Researcher: Which surface does the binder cover? The target is a DUF3127 domain-containing protein from Sphingobacterium, possibly just one domain of it, and the binder is an 88-residue minibinder.

Target: MATTTLKGIVKDVLPVETYNDGTGRKQTIVLFIPGYVDQWSGEKKGADEEWGVDIFNDNIEKHSLNNNCIDKKAEVEVYLKGKAYDKKDGSGRAFLIGASLKTIKLLESAGTAFKESATGDDGDLPF

Starting binder: GGDDDLSYEEMIELFKEMIKEALDRLEELREKVKNSKKLDEDEKDEIIDDMDWYMMLFSRAGPDIFSLKVKVDILEDVLEEYEGILNN

The two are predicted to dock like this:
């Protein structure tokens, strides 16, 4: 199975949903990946992305993600899912694509102007 | 000679029943994968995650006969693949 690492900011941790007549559970996290900004021109050169990354069943408790994760930088290893099939109406091929959580590493909050700078804590700005 | 006799509604209910049966079989295979001695833990995690993805996608079966038949076909392919993995 293909895997890859997505680097971004946890935008949301959605509520647990059920499926398959209640026998299955799914939680989705939303990972925001800002588009590339050309340092030379300051222009946005790529589109922003939002990825829904699914977490199934017992893996929900294994990772135990909650709203405290929101706005943190994350490195998320995902299983990439792919299934193609030929549409029966003859209109072409269809593709099912998905991503599910393998591992996640949460880092300091994104957008802190300089996370180490503002107080006297060890996690603050060095001087 | 009975297949030409099914109404549209009867065909929809047949495919819905086939989807439910396929999802039940997939859940049974999931337990066999979980308990397999042939697969290492990383292989189990991958396969179970893939099975859970299919169960989530197809437990939401719509009423369209084309959509239902396509879902049956995909689930049967997935079942055959994972039965093959477990039986090797």
């Amino acid at each position: 199975m293909a895997t890859t690492t997505l680097k971004g900011i946890v935008k949301d941790v959605l509520p647990v949903e059920t499926y398959n007549d209640g026998t299955g559970r799914k939680q989705t996290i939303v990972l925001f990946i800002p588009g590339y900004v050309d340092q030379w021109s300051g222009e946005k050169k790529g589109a922003d992305e939002e990825w829904g990354v699914d977490i199934f069943n017992d893996n929900i408790e294994k990772h135990s993600l909650n709203n405290n994760c929101i706005d943190k930088k994350a490195e998320v290893e995902v299983y990439l899912k792919g299934k193609a099939y030929d549409k029966k109406d003859g209109s072409g091929r269809a593709f099912l694509i998905g991503a599910s959580l393998k591992t996640i590493k949460l880092l300091e909050s994104a957008g802190t102007a300089f996370k180490e700078s503002a107080t006297g804590d060890d996690g603050d700005l060095p001087f | 000679g009975g297949d030409d006799d099914l109404s549209y509604e009867e065909m929809i209910e047949l495919f819905k029943e086939m989807i439910k049966e396929a999802l039940d079989r997939l859940e049974e295979l999931r337990e066999k994968v979980k308990n397999s001695k042939k697969l290492d833990e990383d292989e189990k995690d991958e396969i179970i995650d893939d099975m859970d993805w299919y169960m989530m996608l197809f437990s939401r079966a719509g009423p369209d006969i084309f959509s239902l038949k396509v879902k049956v076909d995909i689930l049967e392919d997935v079942l055959e693949e994972y039965e093959g993995i477990l039986n090797n």

Modeller: Its second and third helices lie across the target's strands and neighbouring loops. That surface offers aromatic rings at Tyr19, Phe56, Tyr79 and Tyr85, aliphatic Leu96, and positive charges at Lys81, Lys83 and Lys88. All structures and outcomes here are computed, not measured. Each step makes replacements in the current lead, initially the starting binder, and is compared with it.

Researcher: Take R30Y/E46Y. Arg30 in the first helix grazes target Asn57, and Glu46 in the second rests against target Met1 and Tyr79. Is predicted binding tighter, looser or the same?

Modeller: About the same, so neither is kept. Tyr30 has no lasting target contact, and Tyr46 meets the same partners as glutamate, apparently gaining little from its ring.

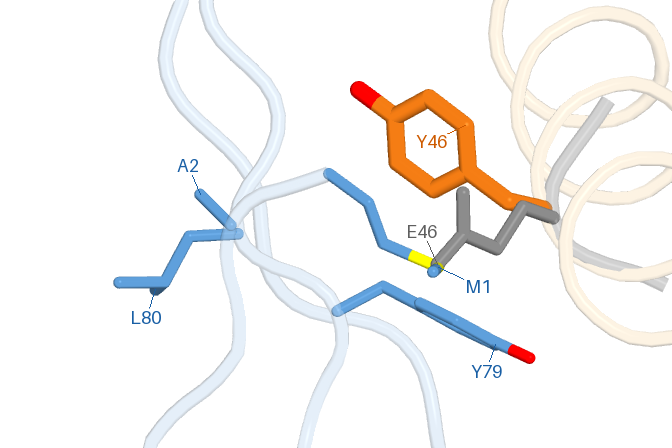
E46Y beside target Met1 and Tyr79, with the old side chain gray, the new one orange and target residues blue. In every panel, a dashed line is a polar contact in that particular model; the discussion ignores those that don't recur across predictions.

Researcher: In E46A/W53F, Glu46 changes along with Trp53, which lies against target Phe56, Lys81, Leu96, Ile97 and Gly98. Does predicted binding improve?

Modeller: No, it is roughly neutral, and the lead stands. Ala46 still reaches target Met1 and Tyr79. Phe53 loses only Ile97, while binder Leu57 settles against target Leu96. A smaller aromatic ring seems able to cover most of this patch.

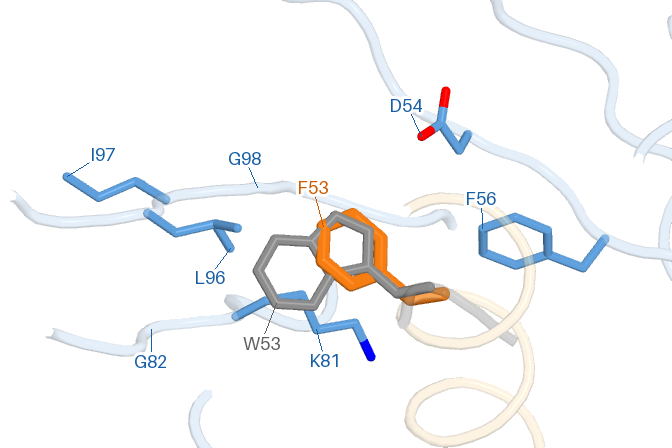
W53F among target Phe56, Lys81, Leu96, Ile97 and Gly98.

Researcher: Leu57 brushes target Leu96, and Val70 in the third helix leans on target Tyr85. What does L57V/V70D do to modelled binding?

Modeller: It is essentially unchanged, so both are set aside. Val57 and binder Phe66 contact target Leu96, and binder Asp70 and Asp73 hydrogen-bond to Tyr85. However, binder Trp53 loses target Ile97 and binder Ile74 loses Lys83, so gains and losses may cancel.

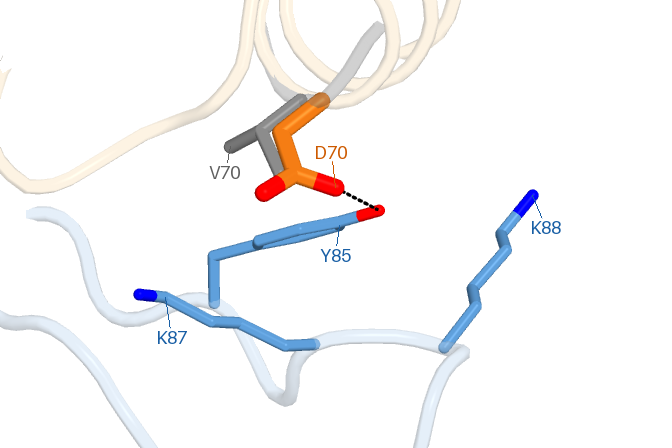
V70D near target Tyr85, Lys87 and Lys88.

Researcher: With F15Y/M55Q, Phe15 has no regular target partner, and Met55 in the second helix skims target Tyr19 and Asn20. Is affinity expected to rise or fall?

Modeller: Neither, and the lead is unchanged. Tyr15 stays off the target. Gln55 sits more fully against Tyr19 and Asn20, but that extra contact brings no evident benefit.

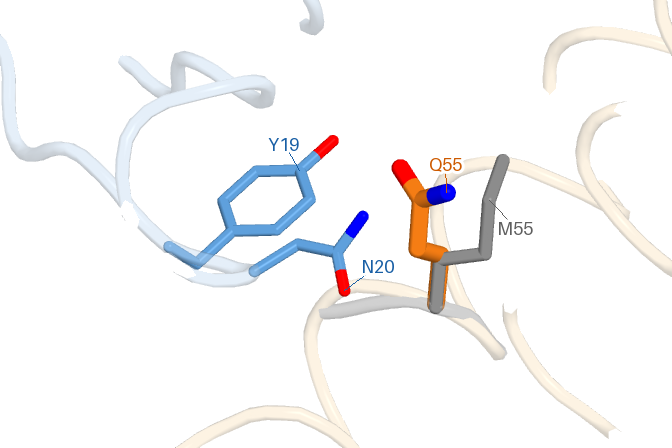
M55Q beside target Tyr19 and Asn20.

Researcher: E46W/V70I enlarges the residue touching target Met1 and Tyr79 and the one touching Tyr85. What is the predicted verdict?

Modeller: Much the same binding, so neither goes forward. Both larger side chains keep the old partners and find no new ones, suggesting that bulk alone offers little here.

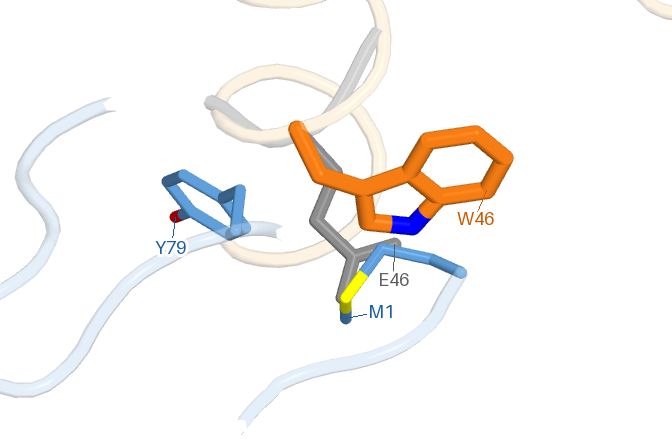
E46W against target Met1 and Tyr79.

Researcher: Consider K69M/V70D. Lys69 in the third helix sits close to the like charge of target Lys88, and Val70 contacts Tyr85. Does this improve computed binding?

Modeller: Yes, and this becomes the current lead. Met69 lies against target Lys88. Asp70 contacts target Tyr85, Lys87 and Lys88, hydrogen-bonding to the backbone of Lys88. Binder Arg60 is also no longer close to target Lys26. Removing repulsion plausibly lets an acid settle against this lysine-rich loop. V70D brought no gain alongside L57V, so context seems to matter, but neither replacement is isolated.

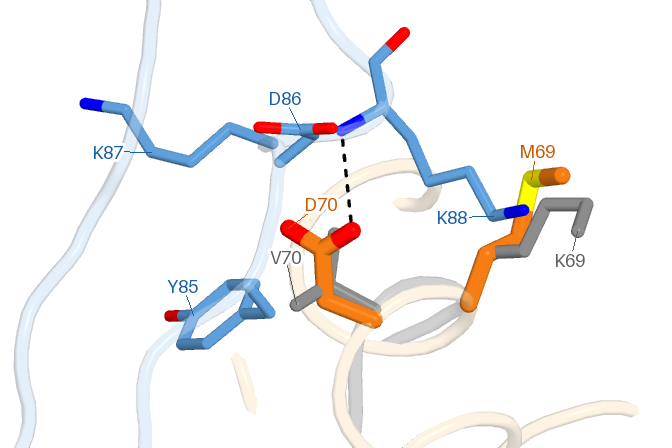
V70D and K69M beside target Tyr85, Asp86, Lys87 and Lys88.

Researcher: E46Q/D70S neutralizes the glutamate by target Met1 and Tyr79 and the aspartate bonded to the Lys88 backbone. What consequence is predicted?

Modeller: Hardly any, and the lead stays. Gln46 keeps both partners, while Ser70 touches only Tyr85. Binder Trp53 gains target Gly82, and binder Asp49 loses its backbone hydrogen bond with Lys81. Asp70's loop contacts therefore appear dispensable, at least in this combination.

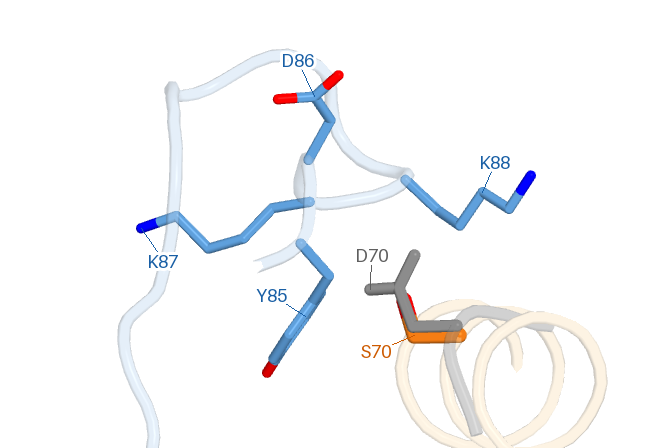
D70S near target Tyr85, Asp86, Lys87 and Lys88.

Researcher: For S59N/D70L, Ser59 in the second helix hydrogen-bonds to the backbone of target Asn20, and Asp70 engages Tyr85, Lys87 and Lys88. Does the variant gain or lose predicted affinity?

Modeller: It loses a great deal and is dropped. Asn59 keeps the backbone bond, adds another to Asn20 and reaches target Tyr19. Leu70 touches only Tyr85, and binder Phe66 loses target Lys88. Serine gave up the same loop contacts harmlessly, so their loss is not a sufficient explanation. Leucine's bulk may displace the loop, or Asn59 may fit poorly despite its bonds.

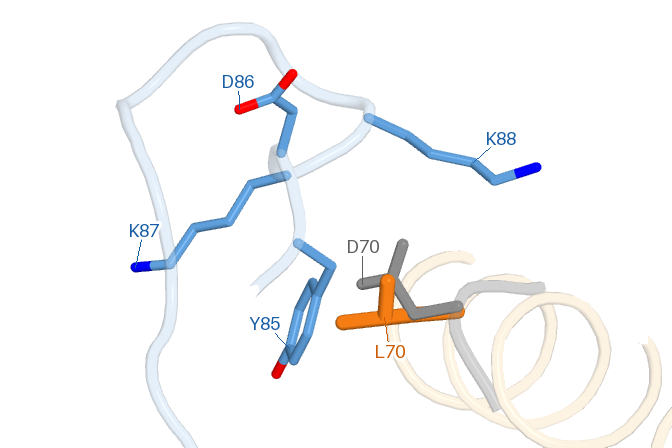
D70L near target Tyr85, Asp86, Lys87 and Lys88.

Researcher: In D52F/D77T, second-helix Asp52 touches target Phe56 and hydrogen-bonds to Asn57, while third-helix Asp77 forms a salt bridge with target Lys83. Tighter, looser or the same in the model?

Modeller: Far looser, so the lead holds. No reliable bound arrangement emerges, leaving the new contacts unknown. Phenylalanine cannot make that side-chain hydrogen bond and threonine has no charge for a salt bridge, so either change could be responsible.

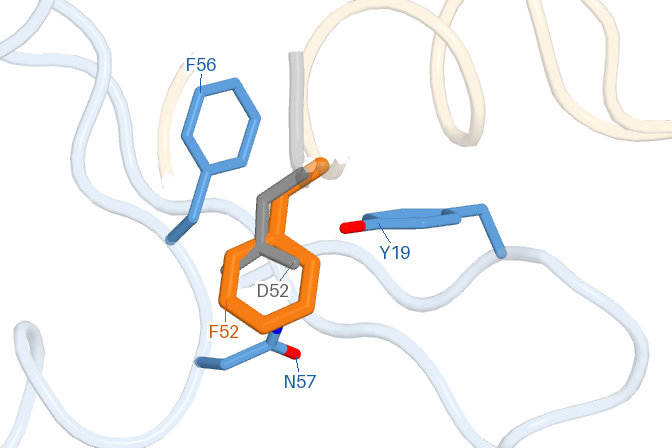
D52F near target Tyr19, Phe56 and Asn57.

Researcher: E46A/M55N shortens Glu46, against target Met1 and Tyr79, and Met55, at the fringe of Tyr19 and Asn20. Is binding predicted to improve?

Modeller: Yes, and both join the current lead. Ala46 retains its partners, while Asn55 rests on target Tyr19 and hydrogen-bonds to Asn20. The shorter amide may place its polar atoms better than glutamine did. That bond is a plausible cause, since E46A gave no gain with W53F, though M55N is not tested alone.

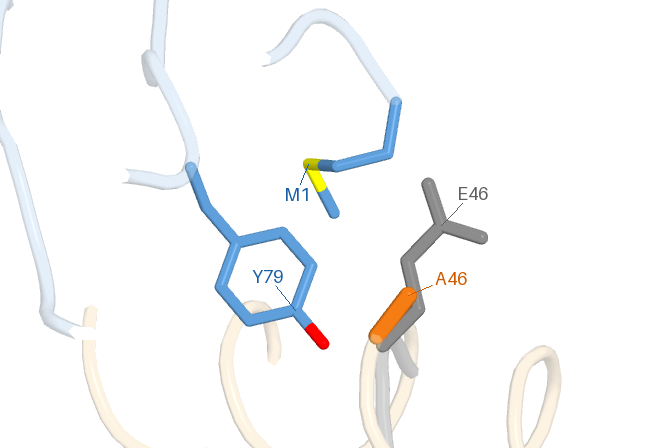
E46A beside target Met1 and Tyr79.

Researcher: Now F58M/D77E. Phe58 in the second helix contacts target Leu96, and Asp77 pairs with Lys83. What happens to computed binding?

Modeller: It strengthens, and both are carried forward. Met58 only grazes Leu96, and Glu77 keeps the salt bridge. Glutamate's longer reach might suit the lysine, but the contacts do not explain the gain or apportion it.

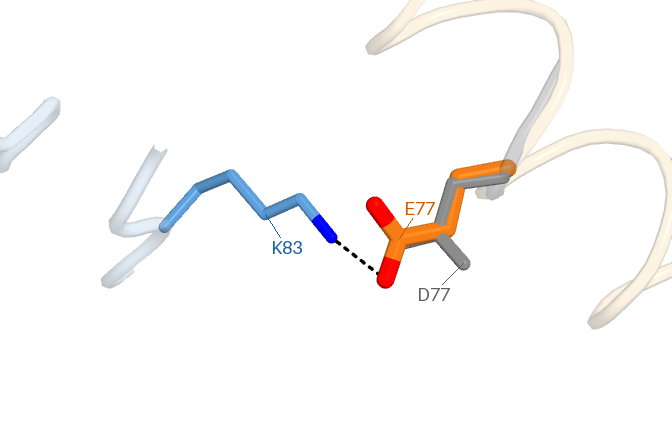
D77E beside target Lys83.

Researcher: With L14T/F66Y, Leu14 in the first helix is off the interface, and Phe66 in the third meets target Lys88 and Asp89. Is modelled affinity gained or lost?

Modeller: It is conserved, and neither is adopted. Thr14 stays off the target and Tyr66 keeps both partners. Its added hydroxyl appears to find no hydrogen bond across the interface.

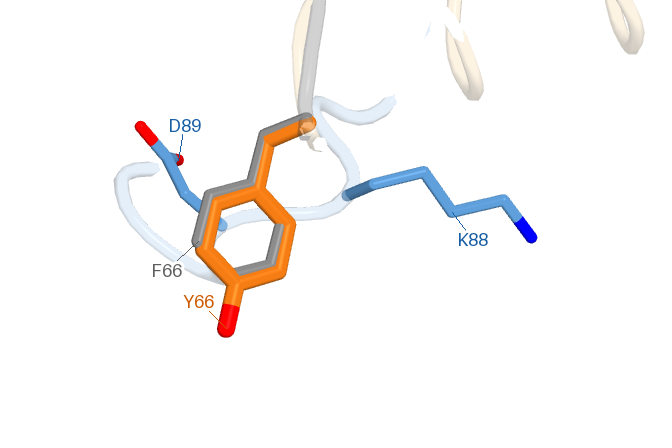
F66Y beside target Lys88 and Asp89.

Researcher: I65V/F66Y changes the same ring by target Lys88 and Asp89, plus neighbouring Ile65, which lacks a steady target contact. What is the modelled verdict?

Modeller: The same binding, near enough, and the same lead. Val65 finds no partner and Tyr66 again matches phenylalanine's contacts, suggesting either ring serves.

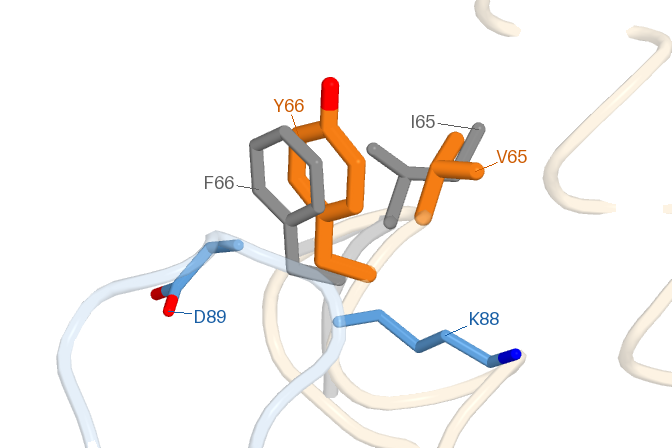
F66Y and I65V, with target Lys88 and Asp89.

Researcher: L14T/F15Y alters two first-helix residues, neither in steady contact with the target. Does predicted binding benefit?

Modeller: No, it is about neutral, so they are left out. Both new residues remain off the interface, which probably explains it.

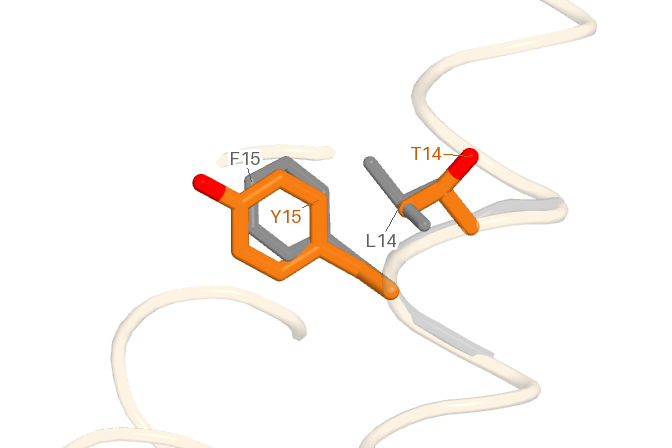
L14T and F15Y, with no target residue close enough to be drawn.

Researcher: In K16Q/W53F, Lys16 has no lasting target contact, and Trp53 spans target Phe56, Lys81, Leu96, Ile97 and Gly98. What effect is expected on binding?

Modeller: Little, and the lead remains. Gln16 stays clear, and Phe53 loses Leu96 and Ile97. Binder Ile74 picks up target Leu96, while binder Glu77 lies against target Lys83 and binder Glu81 forms a salt bridge with it, perhaps compensating.

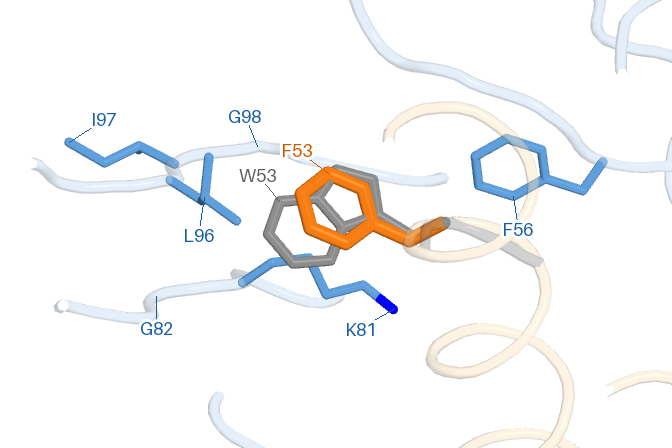
W53F among target Phe56, Lys81, Leu96, Ile97 and Gly98.

Researcher: For A46G/V78I, Ala46 contacts target Met1 and Tyr79, and Val78 in the third helix brushes Lys83. Does predicted affinity go up or down?

Modeller: Neither, so both are passed over. Gly46 only skims target Met1, Tyr79 and Lys81, Ile78 has no steady contact, and binder Trp53 loses target Gly98. These contacts seem to contribute little.

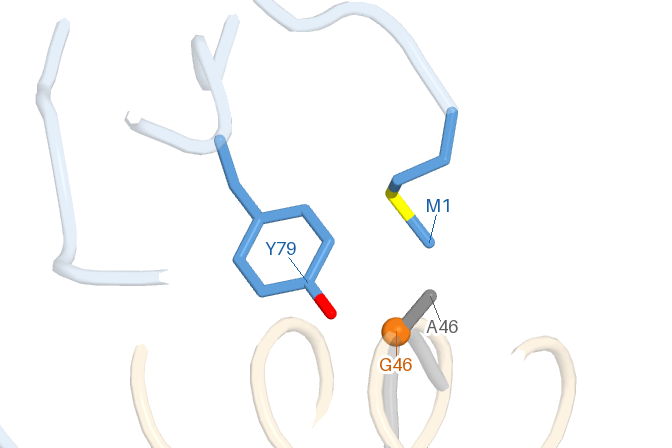
A46G near target Met1 and Tyr79.

Researcher: Which design comes out best overall?

Modeller: The one carrying E46A/M55N/F58M/K69M/V70D/D77E. It is predicted to bind far better than the start, with a confidently modelled interface.

Final binder: GGDDDLSYEEMIELFKEMIKEALDRLEELREKVKNSKKLDEDEKDAIIDDMDWYNMLMSRAGPDIFSLMDKVDILEEVLEEYEGILNN

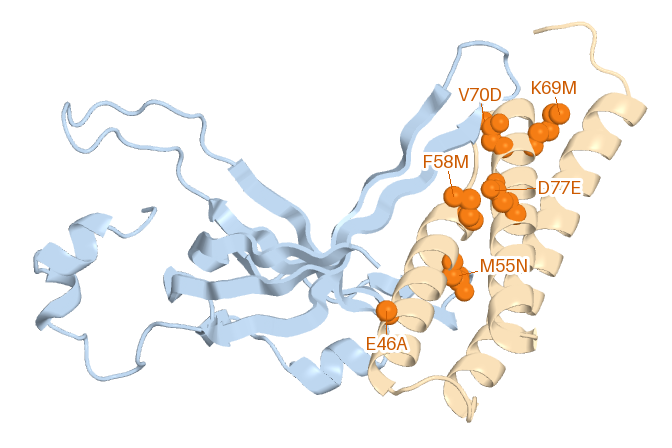
The whole final complex, with the target pale blue, the binder pale orange and side chains that differ from the start as orange spheres.

Researcher: What does this target want from a binder?

Modeller: The predictions favor an aromatic residue at binder position 53, tryptophan or phenylalanine, over the patch around target Phe56. Acids surround it and extend along the third helix: binder Asp49 and Asp50 pair with target Lys81, Asp73 with Lys88, and Glu77 with Lys83. Binder Met56 covers target Tyr19 and Phe56, and binder Tyr54 and Ile74 rest on Lys83. Of these supporting positions, only 77 is varied, so the others' importance is inferred from contacts.

Short polar side chains suit the edges, with binder Asp52 bonding to target Asn57, and Asn55 and Ser59 to target Asn20. By the target's Lys88 loop, the predictions favor a ring at 66, uncharged methionine at 69, and aspartate or serine at 70. Position 46 tolerates many sizes, and the first-helix changes show no benefit.

The predictions argue against a positive charge facing target Lys88, against combining Asn59 with Leu70, and against giving up both the hydrogen bond at 52 and the acid at 77. Because replacements come in pairs, these preferences are firmer for combinations than for single residues.